A nanobody against a FERM domain-containing protein from Rhabditida

The starting design was a nanobody whose CDR3 loop lay along a strand of the target and against an acidic helix, while CDR1 reached toward a second helix and a nearby loop. The target was a FERM domain-containing protein from Rhabditida, possibly a single domain of it.

Target sequence: MTRNPSGSSCARGWILLSLCLGCFTPTDRFLPYLQCFIRQTCPAGRFAEYIESKLKRTLSNGTRNYPPNSVEIQASKMRKPVSIHITFMDGTIITVCVDSATTSREICDELAECISLKDSFGFSLYITYFDKVVSLGCGMDHIMDAISQCEQYATETAKEVVNPLWRFFYRKEIFSPWHDPR

Starting nanobody: QVQLVESGGGSVQAGGSLRLSCAASGSISSFNAMAWFRQAPGKGREGVAVIAGTPDYADAVKGRFTISQDNAKNTLYLQMNSLKPEDTAMYYCAATNRVVSKSRIGNPSRYQYWGQGTQVTVSS

All structures and binding outcomes here were computed, and none was tested by experiment. Numbering is sequential along each chain, without an antibody scheme. Edited residues always belong to the binder, and their contact partners to the target.

In CDR3, Val100 and Lys102 paired backbone to backbone with the target's Cys97 and Thr95. Binder Val99 nestled between that strand and the acidic helix, where binder Arg110 formed salt bridges with Glu110 and Glu113. CDR1 leaned on the target's Arg46, Tyr50 and Arg79.

The first variant changed Ser29 to Arg, Ser30 to Pro, Ala52 to Asp and Arg110 to Gly. The old residues had touched the target's Arg79, Tyr50, Cys97 and acidic helix, respectively. It ranked worse, and no reliable binding arrangement emerged. Placing a positive charge near target Arg79 and removing the salt bridges were both plausible liabilities.

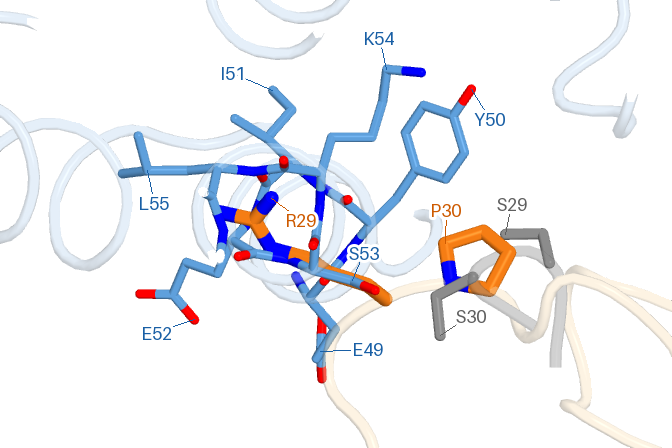
Ser29 to Arg and Ser30 to Pro, overlaid on the earlier pose near target residues Glu49 through Lys56, with old side chains gray, new ones orange and the target blue. Each close-up shows one of several predicted models, with close polar atoms joined by dashes; the text follows the consensus of the predictions, so the two can differ.

Next came Ser27 to Glu, Asn32 to Asp, Ser103 to Asp and Arg104 to Met. Ser27 had rested on target Arg46, Asn32 and Ser103 had hydrogen-bonded to the strand's backbone, and Arg104 had grazed Cys114. The variant came out behind in the prediction, with its placement uncertain. The added negative charge may have suited the nonpolar strand and acidic helix poorly.

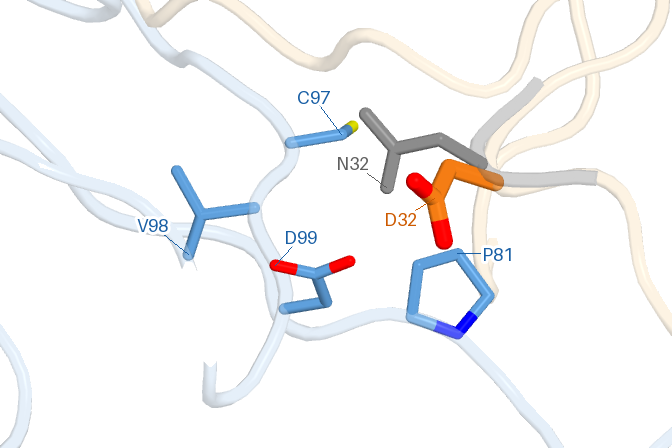
Asn32 to Asp, overlaid on the earlier pose beside target Pro81, Cys97, Val98 and Asp99.

The edit Val100 to Ile enlarged a CDR3 residue paired with the backbone of target Cys97. It was predicted to improve binding and was carried forward. The pairing persisted, while binder Val99 traded contact with Val96 for Thr102 and binder Asn32 lost its hydrogen bond. Both side chains are beta-branched and suit a strand, so the gain may have come from subtle repacking.

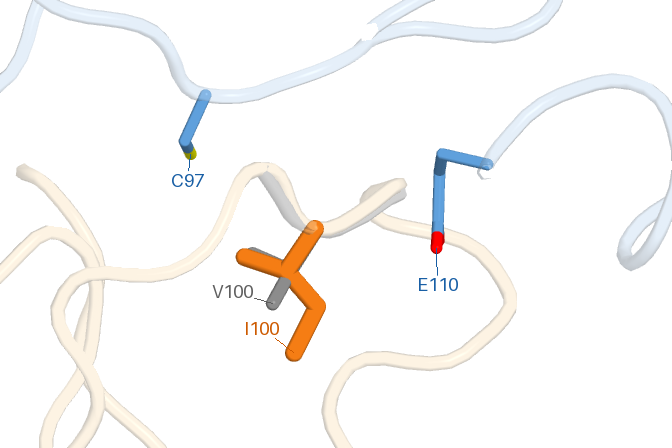
Val100 to Ile, with target Cys97 and Glu110.

Ser101 to Ala removed a hydroxyl from a residue that hydrogen-bonded to target Glu110 through both side chain and backbone. This variant ranked far better and became the best design so far. Alanine kept the backbone bond and the packing, though binder Arg104 lost a salt bridge to Glu113. With target Ile94, Val96 and Cys114 nearby, a methyl group probably suited the site better than a hydroxyl, which is costly to strip of water.

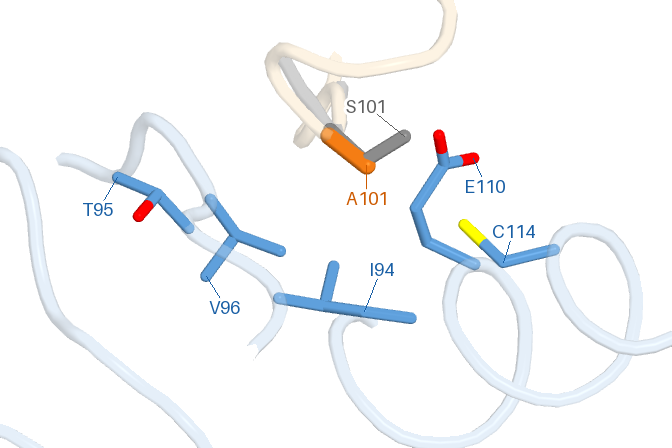
Ser101 to Ala among target Ile94, Thr95, Val96, Glu110 and Cys114.

In CDR1, Ser29 to Asp replaced a residue that now lay against target Tyr50 and hydrogen-bonded to Arg79. The modelled interaction got weaker. Aspartate touched Arg79 without forming a salt bridge and left Tyr50, while binder Ser27 and Ser30 lost contacts with Glu49 and Ser53. Opposite charges apparently offered little without the geometry to pair.

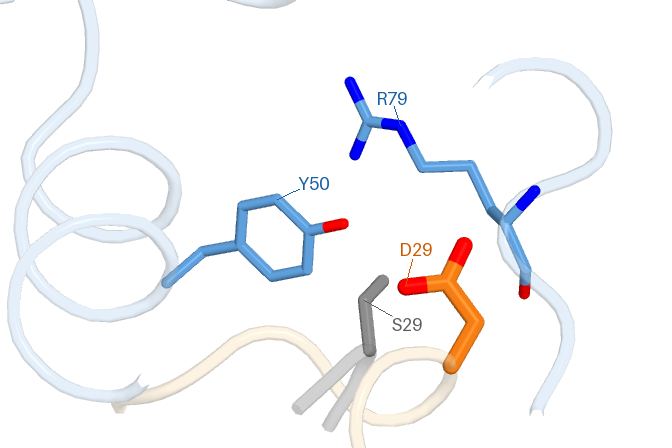
Ser29 to Asp, with target Tyr50 and Arg79.

Another variant combined Gly26 to Lys, Ser27 to Lys and Arg104 to Ile. Gly26 had skimmed target Arg46 and Glu49, Ser27 had rested on Glu49 and Tyr50, and Arg104 had lain along the acidic helix, salt-bridged to Glu110. It was expected to be a much weaker binder. Both lysines met Glu49 without salt bridges, Ile104 touched only Cys114, and CDR1 lost hydrogen bonds to Arg46 and Arg79. Either loop could have been responsible.

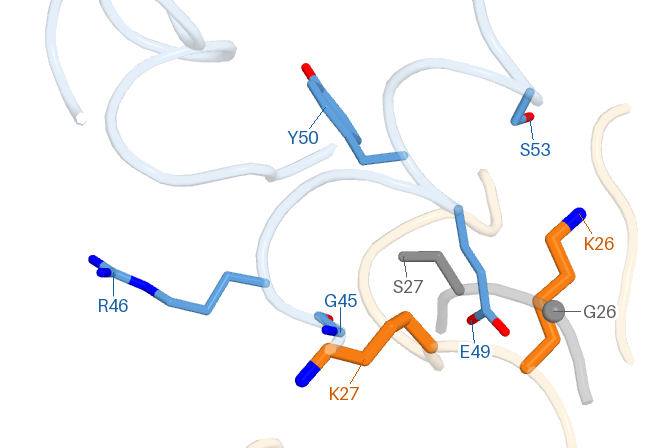
Gly26 to Lys and Ser27 to Lys near target Arg46, Glu49, Tyr50 and Ser53.

Ser103 to Ile was tried where the serine only brushed target Cys114. The ranking hardly moved, and the edit was set aside. Isoleucine settled against Ile94 and Cys114, so this nonpolar patch appeared to accept a larger side chain without rewarding it.

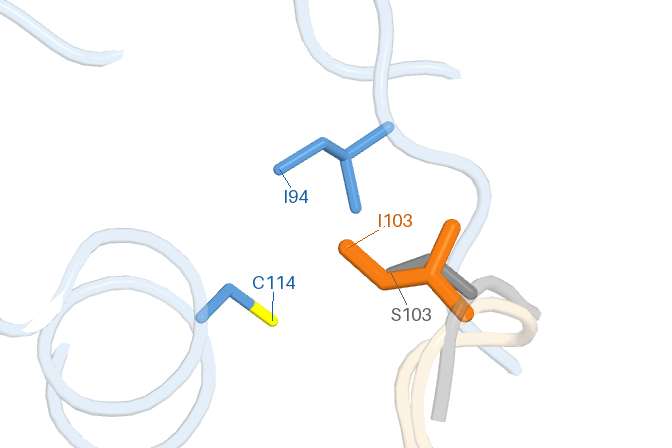
Ser103 to Ile, with target Ile94 and Cys114.

Gly26 to Asp, Ser27 to Phe, Ser29 to Asp and Lys102 to Tyr were made together. The first three positions faced the target's Glu49, Tyr50 and Arg79, while Lys102 paired with Thr95 and touched Cys97. The combination was predicted to impair binding. Phe27 reached Phe47 and Tyr50, Asp29 formed a salt bridge with Arg79, and Tyr102 kept the lysine's contacts. However, Asp26 sat close to Glu49, and that repulsion may have helped offset the gains.

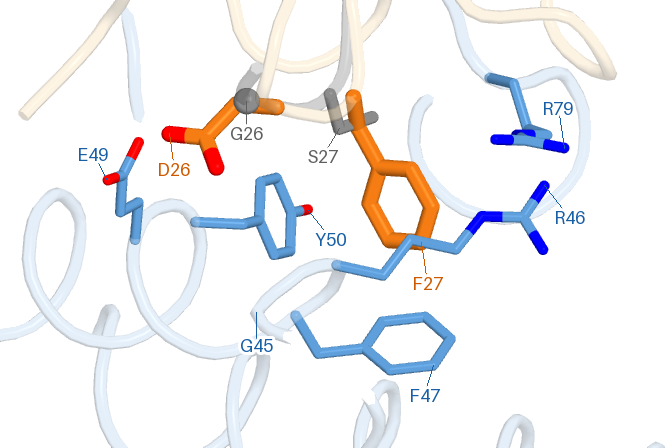
Ser27 to Phe and Gly26 to Asp near target Arg46, Phe47, Glu49 and Tyr50, with the old binder overlaid on the new pose.

A CDR3 variant joined Lys102 to Tyr, Ser103 to Ile and Gly106 to Phe. Lys102 had lain on target Thr95 and Cys97, Ser103 had grazed Cys114, and Gly106 had no lasting partner. It came out ahead in the prediction, and all three edits were kept. Tyr102 held the pairing with Thr95 but left Cys97, Ile103 met Ile94 and Cys114, and Phe106 made no consistent contact. Since Ile103 alone had been neutral, the contacts did not clearly explain the gain.

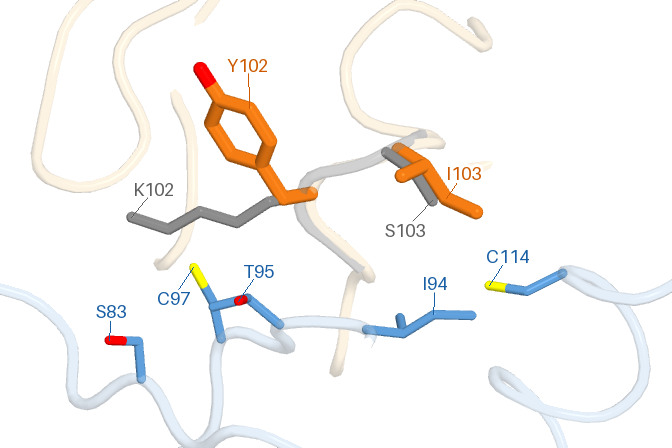
Lys102 to Tyr and Ser103 to Ile, with target Ser83, Ile94, Thr95, Cys97 and Cys114.

Gly26 to Pro altered a residue in only glancing contact with target Arg46 and Glu49. The variant ranked worse. Proline pressed on Glu49, but binder Ser25 and Ser29 lost their hydrogen bonds to Arg46 and Arg79. Glycine's flexibility probably helped CDR1 reach both arginines.

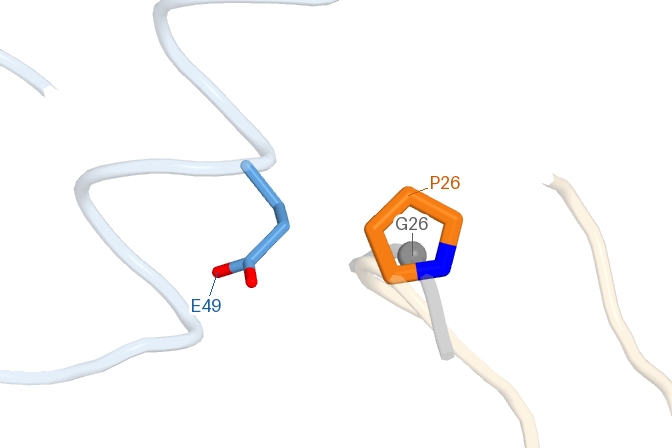
Gly26 to Pro beside target Glu49.

The following variant carried Ser27 to Asp, Ser30 to His, Ala101 to Arg and Tyr113 to Gln. The serines had touched target Tyr50, Ala101 had sat against Glu110, and Tyr113 had skimmed Lys56. Predicted binding was far weaker, and no pose could be trusted. An arginine crowding the alanine's site was a likely culprit, although it was not tested alone.

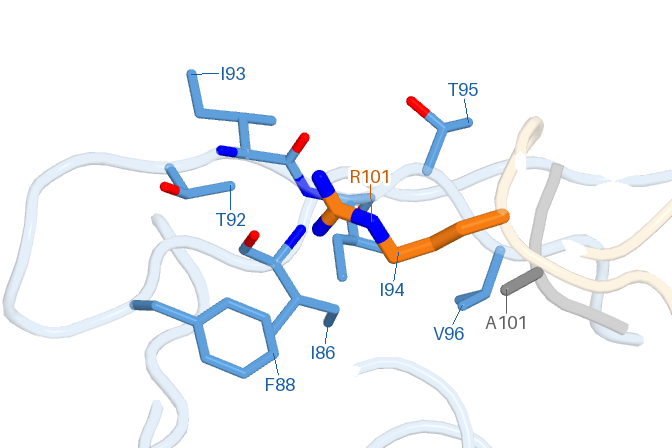
Ala101 to Arg, overlaid on the earlier pose near target Ile86, Phe88 and Thr92 through Val96.

Gly26 to Ala, Ser30 to Trp and Asn32 to Arg all fell in CDR1, at residues lying near target Glu49, on Tyr50 and on Cys97, respectively. This variant fell far behind in the prediction. Trp30 moved to Ser53, and Arg32 formed a salt bridge with Asp99 but approached the like charge of Arg57. Binder Val99 also lost contact with Val98 and Ile107, suggesting that the added bulk disturbed the central packing.

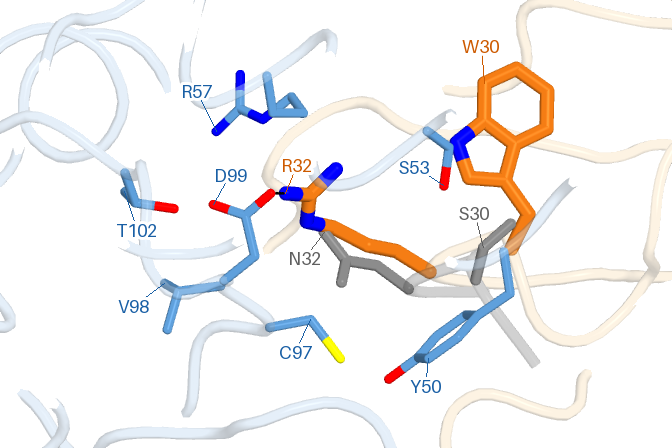
Asn32 to Arg and Ser30 to Trp, with target Tyr50, Ser53, Arg57, Cys97 and Asp99.

Asp56 to Leu changed a CDR2 residue with no regular target contact. Predicted binding stayed about the same, and the edit was not kept. Leucine also stayed clear of the target, and only small packing shifts appeared in CDR3, as might be expected for a position outside the interface.

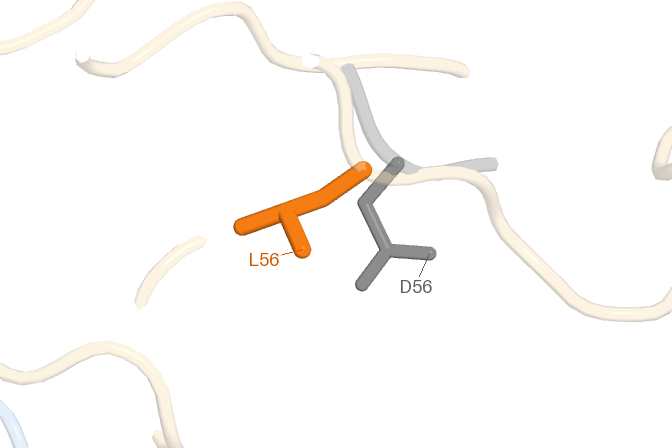
Asp56 to Leu, with no target residue close enough to be drawn.

Ser30 to Asp placed a charge on a residue resting against target Tyr50. The result was expected to be a weaker binder. Aspartate left the ring and hydrogen-bonded to Ser53, an exchange that apparently did not repay the lost packing.

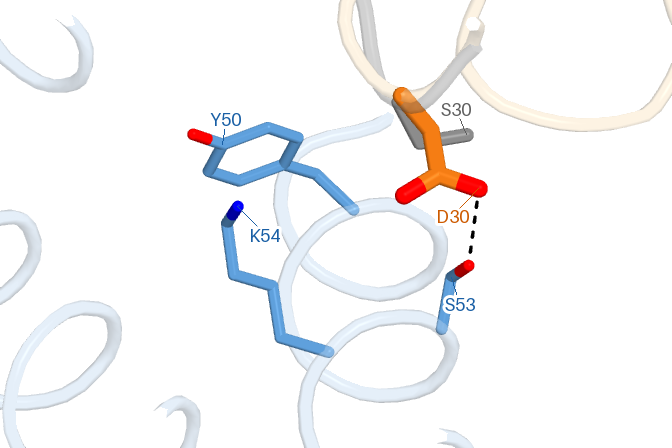
Ser30 to Asp, with target Tyr50, Ser53 and Lys54.

Ser29 to Asp returned alongside Asn32 to Leu, Asn97 to Thr and Tyr102 to His. Ser29 had contacted target Tyr50 and Arg79, Asn32 had touched Cys97, Asn97 had brushed Ser53, Arg57 and Asp99, and Tyr102 had paired with Thr95. The modelled interaction got stronger, making this the best design so far. Asp29 now formed a salt bridge with Arg79 while keeping Tyr50, and Leu32 covered the nonpolar Pro81, Cys97 and Val98. His102 added contact with Ile94 and another hydrogen bond to the Thr95 backbone, while Thr97 only grazed Arg57. Several of these changes could have helped, but none could be credited alone.

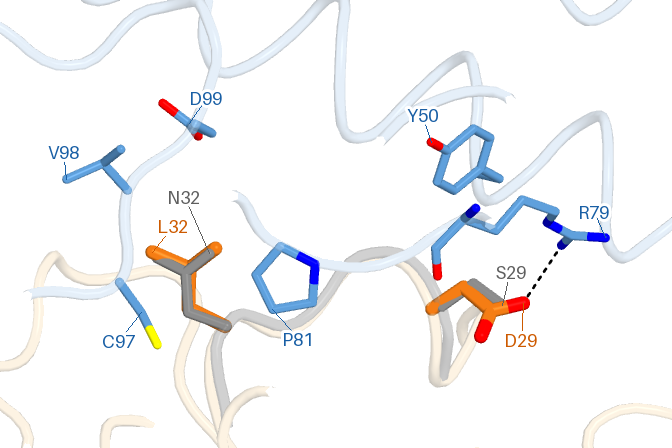
Asn32 to Leu and Ser29 to Asp, with target Tyr50, Arg79, Pro81, Cys97 and Val98.

Ala52 to Phe, Thr97 to Ala and Val99 to Asn came next. The first two had lightly touched target Cys97 and Arg57, whereas Val99 sat among Val98, Thr102, Glu106 and Glu110. The variant ranked far worse, with no dependable pose. Putting a polar amide into the valine's enclosed site was a plausible cause, as was crowding by the phenylalanine.

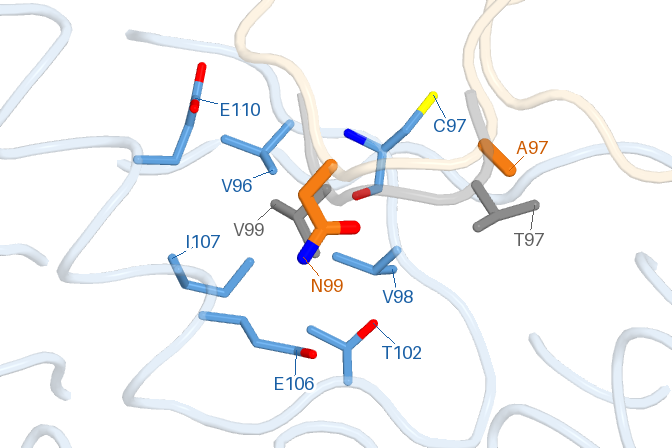
Val99 to Asn and Thr97 to Ala, overlaid on the earlier pose near target Val98, Thr102, Glu106, Ile107 and Glu110.

A further variant made the edits Ser30 to Tyr, Phe31 to Leu, Leu32 to His and Thr97 to Gly. Ser30 and Thr97 had only skimmed the target, Phe31 had no steady partner, and Leu32 had covered Pro81, Cys97 and Val98. Together they were predicted to impair binding greatly. Tyr30 met Ser53, His32 lost Pro81, and binder Ser27 and Asp29 slipped off Glu49 and Tyr50. Removing Phe31 might also have loosened the loop from within.

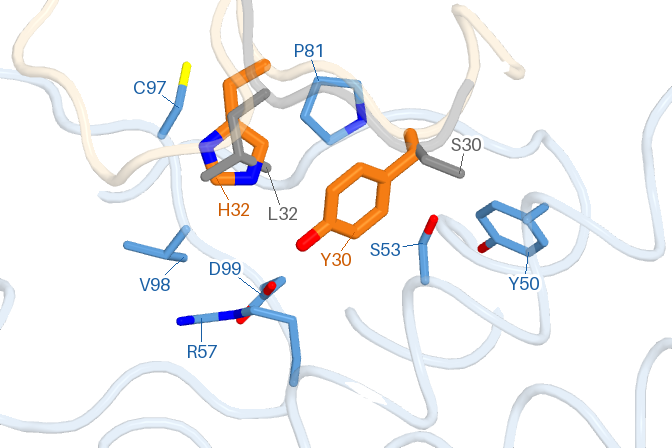
Leu32 to His and Ser30 to Tyr, with target Tyr50, Ser53, Pro81, Cys97 and Val98.

Asp29 to Tyr, Phe31 to Leu and Arg110 to Phe replaced the salt-bridge partners of target Arg79 and Glu110, along with the noncontacting phenylalanine. The modelled interaction became much weaker. Tyr29 spread over Glu49, Tyr50 and Arg79, Leu31 brushed Pro81, and Phe110 found no partner. Binder Ser27 and Asn74 lost their packing too. Aromatic bulk seemed a poor substitute for the charge pairs, though Leu31 may have shared the blame.

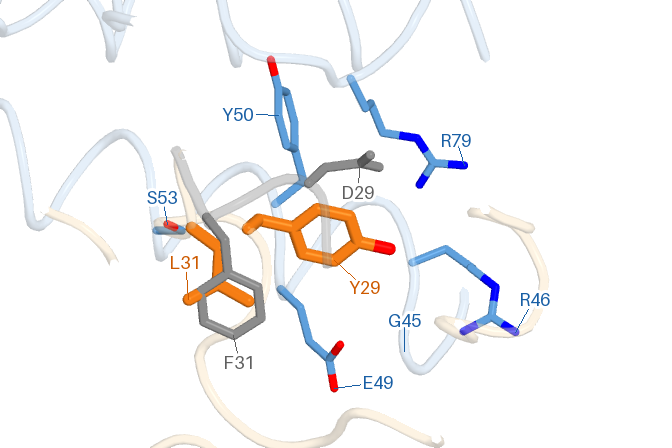
Asp29 to Tyr and Phe31 to Leu near target Glu49, Tyr50 and Arg79, with the old binder overlaid on the new pose.

The best design overall carried Asp29, Leu32, Thr97, Ile100, Ala101, His102, Ile103 and Phe106. It ranked far better than the start, and its interface was predicted with confidence.

Final nanobody: QVQLVESGGGSVQAGGSLRLSCAASGSIDSFLAMAWFRQAPGKGREGVAVIAGTPDYADAVKGRFTISQDNAKNTLYLQMNSLKPEDTAMYYCAATTRVIAHIRIFNPSRYQYWGQGTQVTVSS

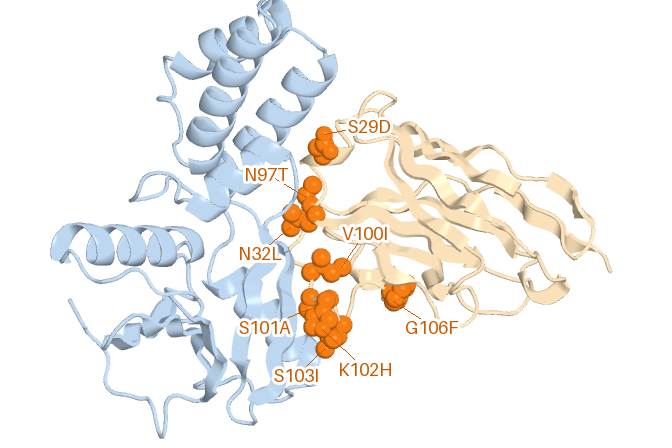
The final complex, with the target pale blue, the binder pale orange and the side chains that differ from the start as orange spheres.

The predictions favored a CDR3 that pairs with the backbone of target Thr95 and Cys97 through binder positions 102 and 100, with compact nonpolar side chains at 99 to 101. The clearest evidence supported isoleucine at 100 and especially alanine at 101, while position 102 accepted lysine, tyrosine or histidine. Less directly, they favored arginines at 104 and 110 facing target Glu110, leucine at 32 over Pro81, Cys97 and Val98, and aspartate at 29 when it could both pair with Arg79 and touch Tyr50. They argued against replacing the binder's small Gly26 and Ser30 or its Phe31, putting polar or bulky groups at 99 and 101, and placing like charges near target Glu49 or Arg57, although most of these warnings rested on combined edits.